# An antibody Fv against a helical face of a Stenotrophomonas BLUF protein

This site posed a problem of mixed chemistry. Two helices and an adjoining loop presented small hydrophobic side chains among amides and arginines, so a binder had to cover the greasy surface while replacing the water it stripped from the polar groups. The target was a BLUF domain-containing protein from an unclassified Stenotrophomonas, possibly just one domain of it. None of these binders was made or assayed, and both the structures and the effects on binding are predictions.

Target sequence: MPIQAISYTSRASPALGLDAVDQLARSAAAFNVQAGVTGLLLFDGSRFLQYLEGPRDGMAVVFARVQNSRSHFDLAELGRGFPGRRFFPYWSMQLLPAEPSDIHGVADADWSRLVLRKSRDEGEPESGVERLARLTVPHWVDRPLAP

Starting Fv: VH: EVQLVQSGPELKKPGASVKVSCKASGYSFKYTLMNWVRQAPGQGLEWMGWIVTDTGKPTYADDFKGRFVFSLDTSVSTAYLQISSLKAEDTAVYYCERYSRDDNWGQGTLVTVSS VL: DIQVTQSPSSLSASVGDRVTITCITSTDIGYNLNWYQQKPGKVPKLLISGASLLQPGVPSRFSGSGSGTDFTLTISSLQPEDVATYYCLQETFLSWTFGQGTKVEIK

The two are predicted to dock like this:
């Protein structure tokens, strides 16, 4: 099955604190592992940015849950497509606490292409996936000790 | 305001077929799951499965693989449950439920199977 | 399919009593458990989603707790209008499963 990817931003519901968001991420991880969906969830205290990737059938169900959750509103899609591989295969859903500038920076990146390049030509815009990848670096130090 | 309106009660003989409809109004039909739930008289709720409203792909609980078929007609925002080769133990109320933050159930359809 | 064991199957309590209903799942589902109330002759009504998140308009005497495999619905002070059957629902990608139900009555 080809890998579909979807990314979006949203506003978190006003009552949510970090503990409640951590519970949401754990619940998403438990659900998404069975759907074959991996991804990241950024939370800055008021906004979410989420990236999801997986087989089309699993993505359809997972994204239906996202769109119908009371945890957020005002969903705005950044991009979607079929990138040909997973970019974040290690987490069924990884919560990344973020600053507002992190979410703004990822949302403002190039979402017309779902790519993660080793290098870019000078002046070539950074993709959204590449900006997300930089935000995961602190979490790789402790988790991917095997590779 | 979202409403799910189901078709009326059905009285059938064993071996017949029935098709229950669930029409959604006041809301986009897309981007959700339509669940089907059975409740036999005096019994608890049973999840039968769902259909993805974007793709039309059904998923059935183990006990409902075979004679039970979910389908959609998106042009009229309607989901369908068809039950073939009806048995007496199929007598139940059948609910549709839209997977939604606002908890959204149809009124239920009584299907009675009796000789 | 994931097994869900709900207990007790029925209970009888006085107005004002604390009522506790439990659901145990056969596998870790995180917080993916809902609680429903069904009054006689009515459609089910969602009370709690995500194990502990109270739906709008649901009285604060209802609360949910637990994660993983062990979940609890609590009614802190039972009221006459709480006479109903209560169901948990586990939500995983492979399947959903209702508990068997708990019928709550007033003594």
């Amino acid at each position: 099955m080809p890998i579909q990817a979807i990314s979006y931003t949203s506003r978190a519901s006003p009552a949510l604190g970090l503990d409640a968001v951590d519970q949401l991420a754990r619940s998403a991880a438990a659900f998404n592992v069975q759907a074959g969906v991996t991804g990241l969830l950024l939370f800055d205290g008021s906004r979410f940015l989420q990236y999801l990737e997986g087989p089309r059938d699993g993505m359809a169900v997972v994204f239906a849950r996202v769109q119908n959750s009371r945890s957020h509103f005002d969903l705005a899609e950044l991009g979607r497509g079929f990138p040909g591989r997973r970019f974040f295969p290690y987490w069924s859903m990884q919560l990344l606490p973020a600053e507002p500038s992190d979410i703004h920076g990822v949302a403002d990146a190039d979402w017309s292409r779902l790519v993660l390049r080793k290098s870019r030509d000078e002046g070539e815009p950074e993709s959204g996936v590449e900006r997300l990848a930089r935000l995961t670096v602190p979490h790789w130090v402790d988790r991917p000790l095997a590779p | 305001e979202v409403q799910l309106v189901q078709s009326g009660p059905e009285l059938k003989k064993p071996g017949a077929s029935v098709k229950v409809s669930c029409k959604a109004s006041g809301y986009s039909f897309k981007y959700t799951l339509m669940n089907w739930v059975r409740q036999a008289p005096g019994q608890g709720l049973e999840w039968m499965g769902w259909i993805v409203t974007d793709t039309g792909k059904p998923t059935y609980a183990d006990d409902f693989k075979g004679r039970f078929v979910f389908s959609l007609d998106t042009s009229v925002s309607t989901a369908y449950l068809q039950i073939s080769s009806l048995k007496a133990e199929d007598t139940a109320v059948y609910y549709c439920e839209r997977y939604s933050r606002d908890d959204n159930w149809g009124q239920g359809t009584l299907v009675t199977v009796s000789s | 399919d994931i097994q869900v064991t709900q207990s007790p199957s029925s209970l009888s309590a006085s107005v004002g009593d604390r009522v506790t209903i439990t659901c145990i799942t056969s596998t870790d589902i995180g917080y993916n458990l809902n609680w429903y109330q069904q009054k006689p002759g009515k459609v089910p009504k969602l009370l709690i989603s995500g194990a502990s998140l109270l739906q709008p308009g649901v009285p604060s005497r209802f609360s949910g707790s637990g994660s993983g495999t062990d979940f609890t619905l609590t009614i802190s002070s039972l009221q006459p209008e709480d006479v109903a059957t209560y169901y948990c629902l586990q939500e995983t990608f492979l399947s959903w499963t209702f508990g068997q139900g708990t019928k709550v009555e007033i003594k």

Numbering is sequential along each chain and follows no antibody scheme. Binder residues are marked VH or VL, and unmarked residues belong to the target.

## The loops around the two helices

The first design combined VH V52I, VL Y31A and VL W96Y. VH V52 had grazed A60 and V61, VL W96 had grazed F31, and VL Y31 had lain against Q23 and R26, its backbone hydrogen-bonded to S27. The design came out ahead in the prediction and became the running best. The isoleucine packed against D57, A60 and V61, the alanine kept the Q23 contact and backbone bond, and the new tyrosine hydrogen-bonded to R65. Fuller packing and a partner for R65 may have outweighed contacts lost elsewhere, though no single mutation could be credited.

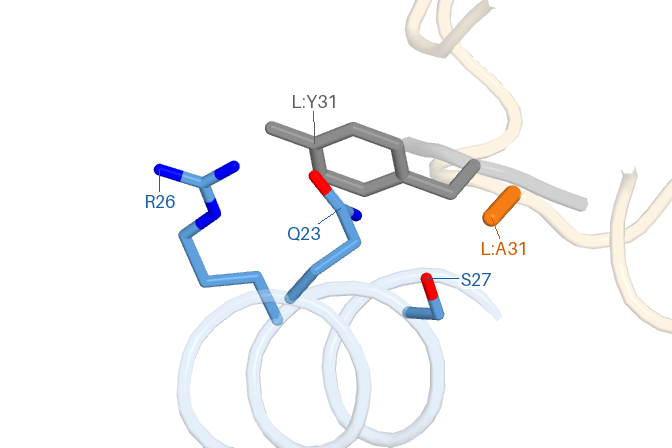
VL Y31A beside Q23, R26 and S27, with the old side chain in gray, the new one in orange and target residues in blue. Dashes in these pictures mark polar contacts in a single prediction; the description keeps to bonds found in a majority of the models.

VH R101D reversed a charge in CDR-H3, where the arginine had packed on N68 and R70 and bonded to both through its backbone, despite sitting near R70's like charge. This was predicted to be very harmful. No reliable pose emerged. An acid looks attractive beside R70, but the long arginine's fit along the target loop probably mattered more.

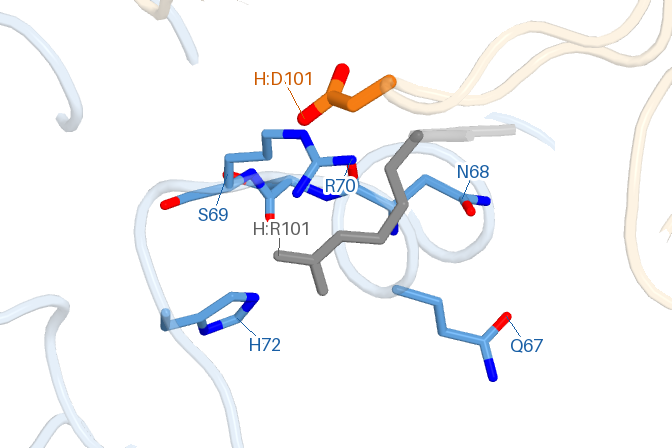
VH R101D laid onto the earlier design's pose, with target residues Q67 to R70 and H72.

Next came VL N32E with VL T92W. The asparagine had hydrogen-bonded to R65 and the S27 backbone, while the threonine only brushed F31 and Q34. The pair was far less likely to bind, by the model. The glutamate formed a salt bridge with R65, but the existing bridge from VL E91 disappeared, as did the bonds from VL A31 and VL 32 to S27. The tryptophan scarcely reached S27. The new acid may simply have displaced the old one, although the added bulk could also have been responsible.

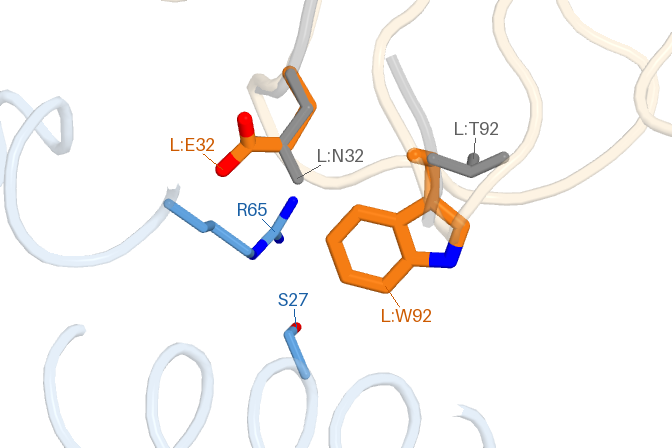
VL N32E and VL T92W with S27 and R65, the old binder laid onto the new pose.

## The S27 helix and the flanks of R65

VL G30S and VL L53M altered two marginal contacts, the glycine near Q23, S27 and A30 and the leucine near R70 and S71. Together they were expected to enhance affinity, and both were carried into the running best. The serine hydrogen-bonded to Q23 and to S27, including its backbone, while the methionine settled against R70. A small hydroxyl plausibly suited this polar stretch of helix, though the design did not separate the two effects.

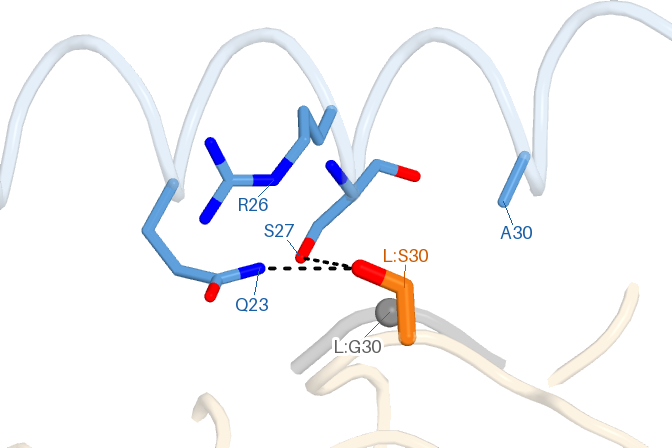
VL G30S with Q23, R26, S27 and A30.

VH Y99E was paired with the reversion VL Y96W. The VH tyrosine had packed on A64, R65 and N68, whereas the VL tyrosine now only skimmed F31 and R65. This design came out behind in the prediction. The glutamate gained a salt bridge to R65 and a backbone bond to N68 but gave up the ring's packing, and the tryptophan remained peripheral. Ion pairing apparently did not repay the lost surface.

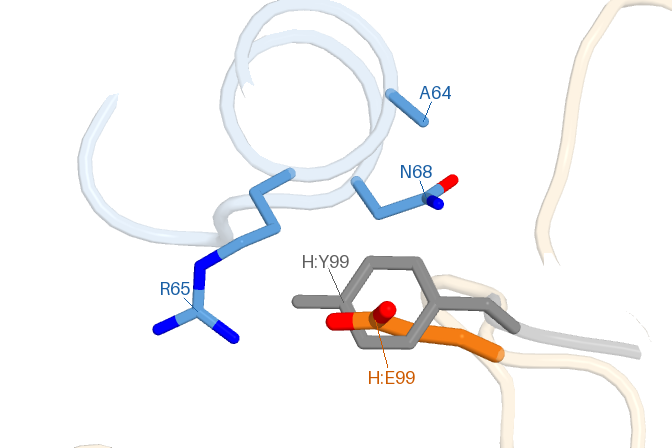
VH Y99E with A64, R65 and N68.

Another design joined VH L33V, VL F93L and VL Y96R. VH L33 had rested on V61, and VL Y96 had been marginal. VL F93 had filled a patch formed by F31, Q34, A35, G58 and V61, its backbone bonded to Q34. By the model, binding became much less likely. The valine still met V61, but the leucine lost G58 and the Q34 bond, the arginine found no stable partner, and the VL E91 bridge to R65 broke. Poorer filling of the patch and disturbance around R65 were both plausible causes.

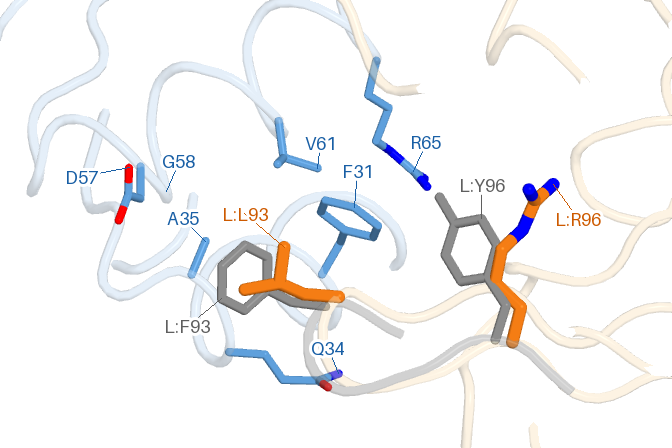
VL F93L and VL Y96R with F31, Q34, A35, D57, G58, V61 and R65.

VH K57R and VL S30T were conservative mutations, of a lysine salt-bridged to the target's D57 and the serine bonded to Q23 and S27. They were expected to reduce affinity. The arginine preserved the bridge. The threonine kept a bond to S27 and touched A30, but lost Q23 and the S27 backbone, suggesting that its extra methyl group misaligned the hydroxyl.

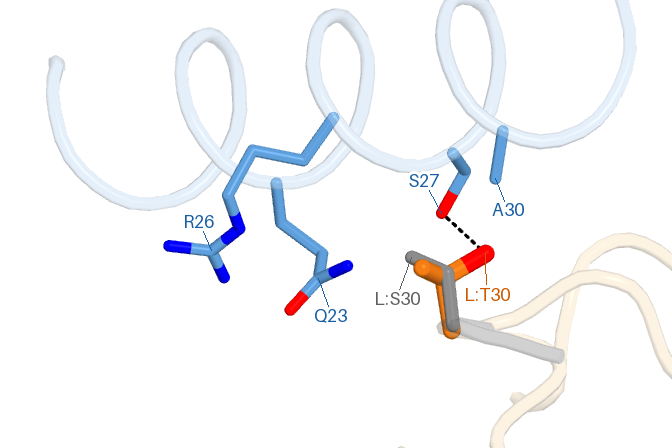
VL S30T with Q23, R26, S27 and A30.

VL S30L, on its own, removed the hydroxyl that bonded to Q23 and S27. The design fell far behind in the prediction. Leucine packed on R26, S27 and A30 but made none of the serine's hydrogen bonds. This spot evidently favored a small polar group over added hydrophobic contact.

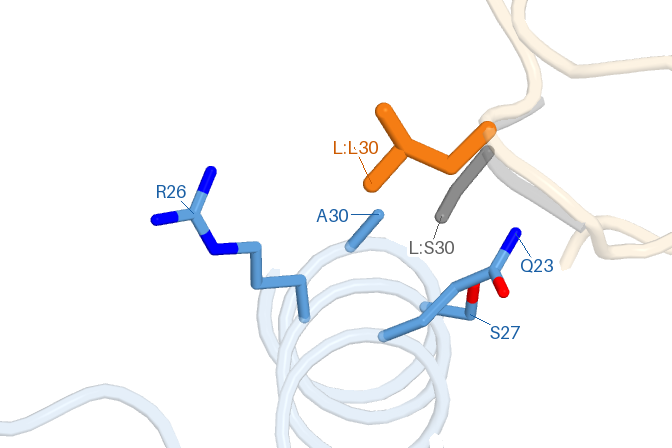
VL S30L with Q23, R26, S27 and A30.

## The light-chain rim and the R70 loop

VL M53G, VL F93Y and VL L94V changed the methionine on R70, the ring in the F31 patch and the leucine on Q34. The set was predicted to be harmless but no real gain, so the running best stood. Tyrosine reproduced the phenylalanine's contacts, valine still met Q34, and glycine lost R70. Unless opposing effects cancelled, the methionine contributed little and either ring served at VL 93.

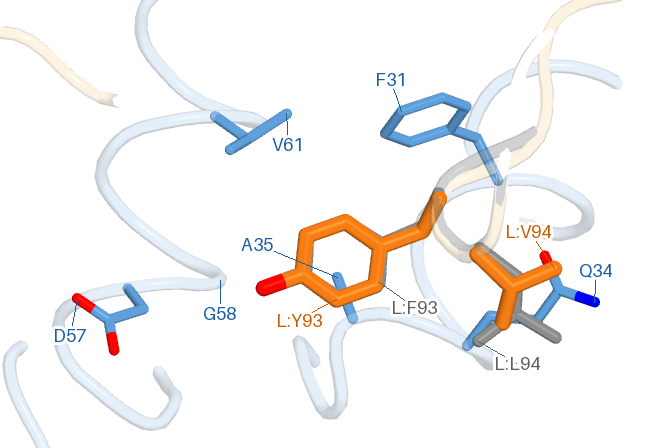
VL F93Y and VL L94V with F31, Q34, A35, D57, G58 and V61.

The reversion VL A31Y came with VL L94N. The alanine had touched Q23 and bonded through its backbone to S27, and the leucine had packed on Q34. The prediction put this design behind. The tyrosine kept Q23 without the backbone bond, and the asparagine made no lasting contact. Neighboring VL S30 lost hydrogen bonds to Q23 and S27 while gaining one to the R26 backbone, so the large ring may have shifted CDR-L1. Losing the leucine could also have contributed.

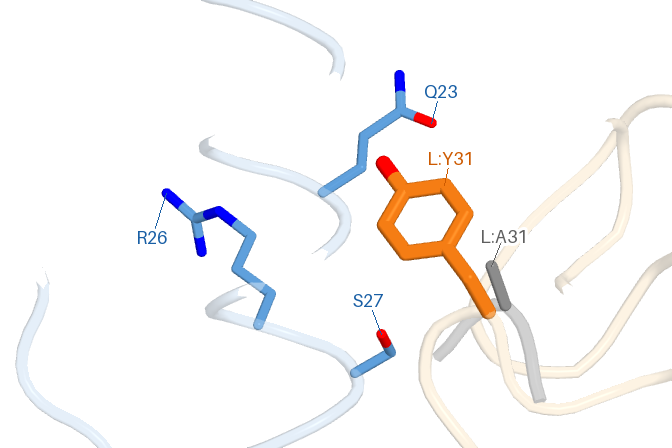
VL A31Y with Q23, R26 and S27.

VH R101N, VL Q55L and VL E91L replaced the arginine lying along N68 to R70, a glutamine hydrogen-bonded to R70 and the glutamate bridged to R65. A large reduction in affinity was expected. The asparagine retained only packing on N68, VL L55 touched R70 without bonding, and VL L91 hardly reached F31 or R65. Both target arginines had lost polar partners, and shortening VH 101 again probably added to the cost.

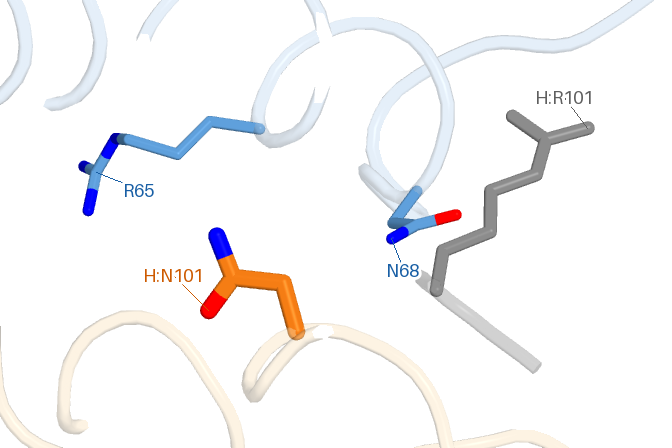
VH R101N with R65 and N68, the old binder laid onto the new pose.

VL Y96K replaced just the tyrosine at the edge of F31 and R65. The design came out about level in the prediction and was not kept. The lysine had no persistent target contact, which suggested that this position carried little of the interface and could tolerate a positive charge.

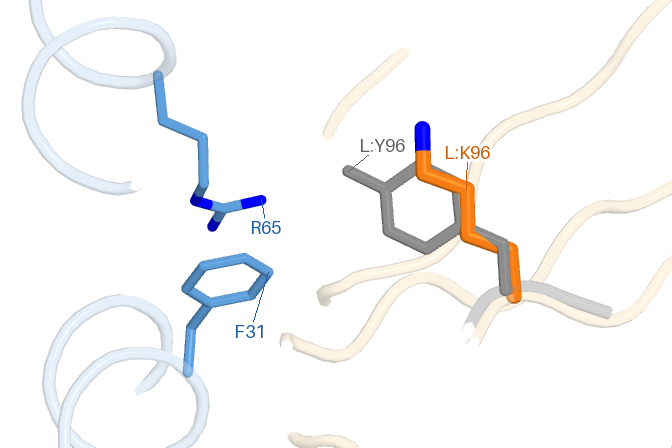
VL Y96K with F31 and R65.

VH D102G was combined with VL N32E and VL F93L. The aspartate had formed a salt bridge with R70, the asparagine had bonded to R65 and the S27 backbone, and the phenylalanine had occupied the F31 patch. The combination was predicted to be strongly harmful. Without a dependable pose, the loss could not be apportioned. Both VL mutations had appeared in other poorly rated designs, but neither had been isolated.

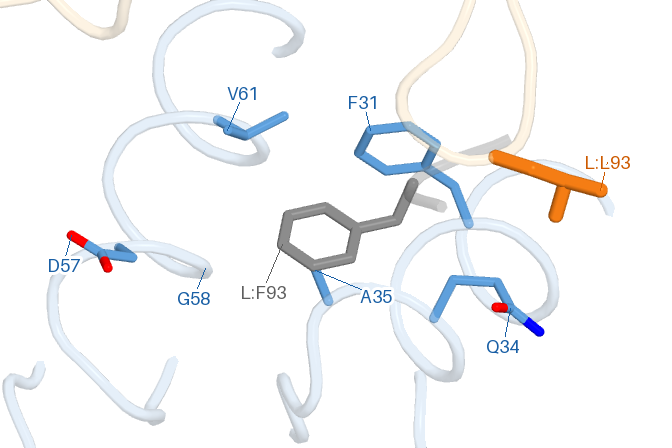
VL F93L with F31, Q34, A35, D57, G58 and V61.

## The heavy chain along R56 to N68

VH D54E lengthened a CDR-H2 acid that was salt-bridged to R56. The design was about as likely to bind as the running best, by the model, and was not adopted. Glutamate kept the bridge, presumably because the flexible arginine could accommodate either length.

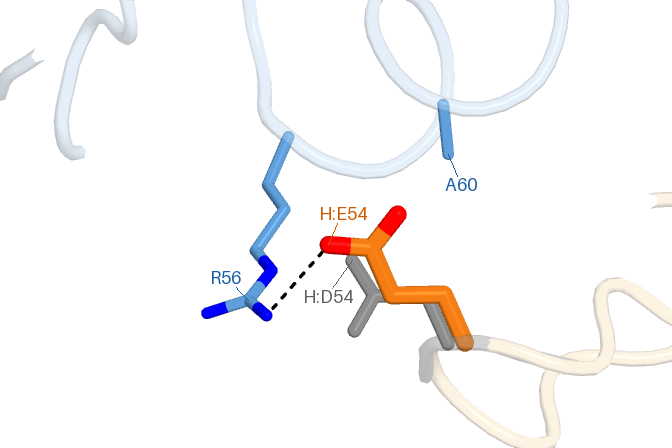
VH D54E with R56 and A60.

VH L33Y enlarged a CDR-H1 residue that had touched only V61. It was predicted to be helpful and joined the running best. The tyrosine spread across V61, A64 and R65 and hydrogen-bonded to R65, while VH R101 gained a bond to the N68 backbone. The ring likely suited this surface by covering its hydrophobic part and offering a hydroxyl to the arginine.

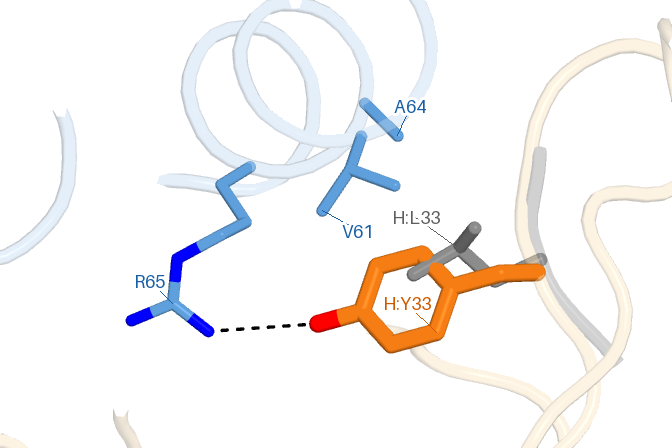
VH L33Y with V61, A64 and R65.

VH D54N swapped the carboxylate paired with R56 for an amide of similar size. This design came out far behind in the prediction. No trustworthy pose was obtained, but since glutamate had been tolerated, the negative charge was probably what mattered.

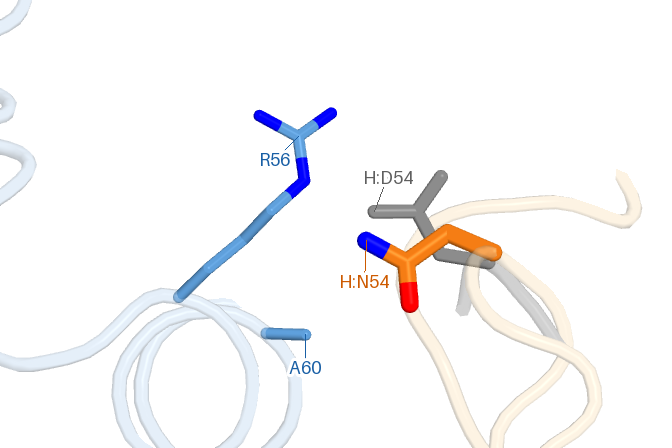
VH D54N with R56 and A60.

VH Y99L removed the ring packed on R65 and N68. Affinity was expected to fall. The leucine made only a backbone bond to N68, VH Y33 lost its bond to R65, and VH I52 slipped off V61, despite some new VL contacts. As with glutamate here, the likely deficit was the broad aromatic face.

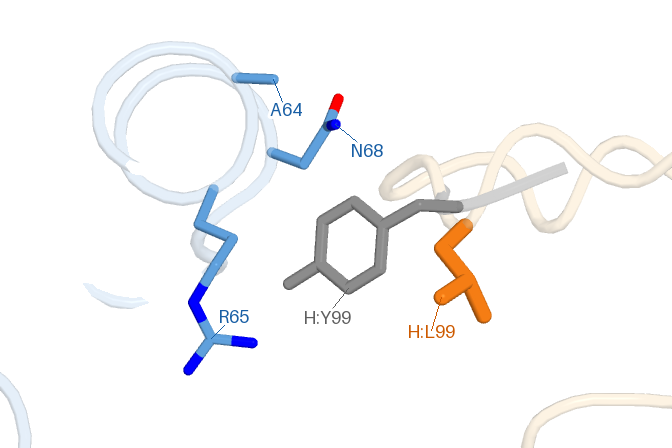
VH Y99L with A64, R65 and N68.

## The assembled interface

The best design overall carried VH L33Y and V52I with VL G30S, Y31A, L53M and W96Y. It came out far ahead of the start in the prediction, with a confidently modelled interface.

Final Fv: VH: EVQLVQSGPELKKPGASVKVSCKASGYSFKYTYMNWVRQAPGQGLEWMGWIITDTGKPTYADDFKGRFVFSLDTSVSTAYLQISSLKAEDTAVYYCERYSRDDNWGQGTLVTVSS VL: DIQVTQSPSSLSASVGDRVTITCITSTDISANLNWYQQKPGKVPKLLISGASMLQPGVPSRFSGSGSGTDFTLTISSLQPEDVATYYCLQETFLSYTFGQGTKVEIK

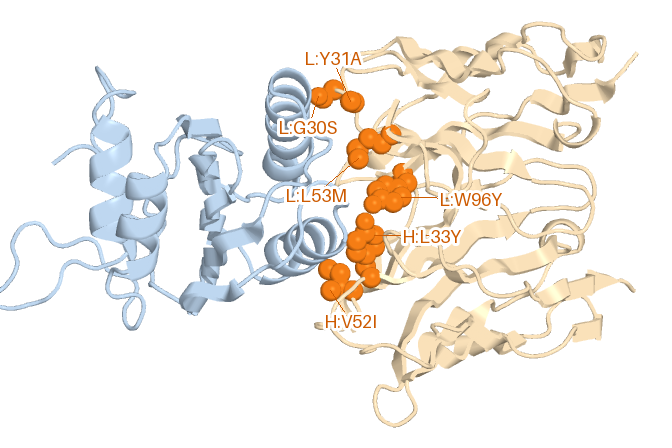
The whole final complex, with the target in pale blue, the binder in pale orange and side chains that differ from the start as orange spheres.

The predictions favored aromatic cover on the helices: tyrosines at VH 33 and VH 99 over V61, A64, R65 and N68, and phenylalanine or tyrosine at VL 93 in the F31 patch. They favored an acid at VH 54 for R56, a long arginine at VH 101 along the N68 to R70 loop, and serine at VL 30 for Q23 and S27. On evidence from combined mutations only, they also supported a small VL 31, asparagine at VL 32, and the acids VL E91 and VH D102 facing R65 and R70. VL 53 and VL 96 appeared more permissive.

The changes to avoid, by the model, were bulk at VL 30, neutralizing VH 54, shortening VH 101 and removing the ring at VH 99. Adding an acid merely because a target arginine lay nearby was never favored when it cost existing packing or hydrogen bonds.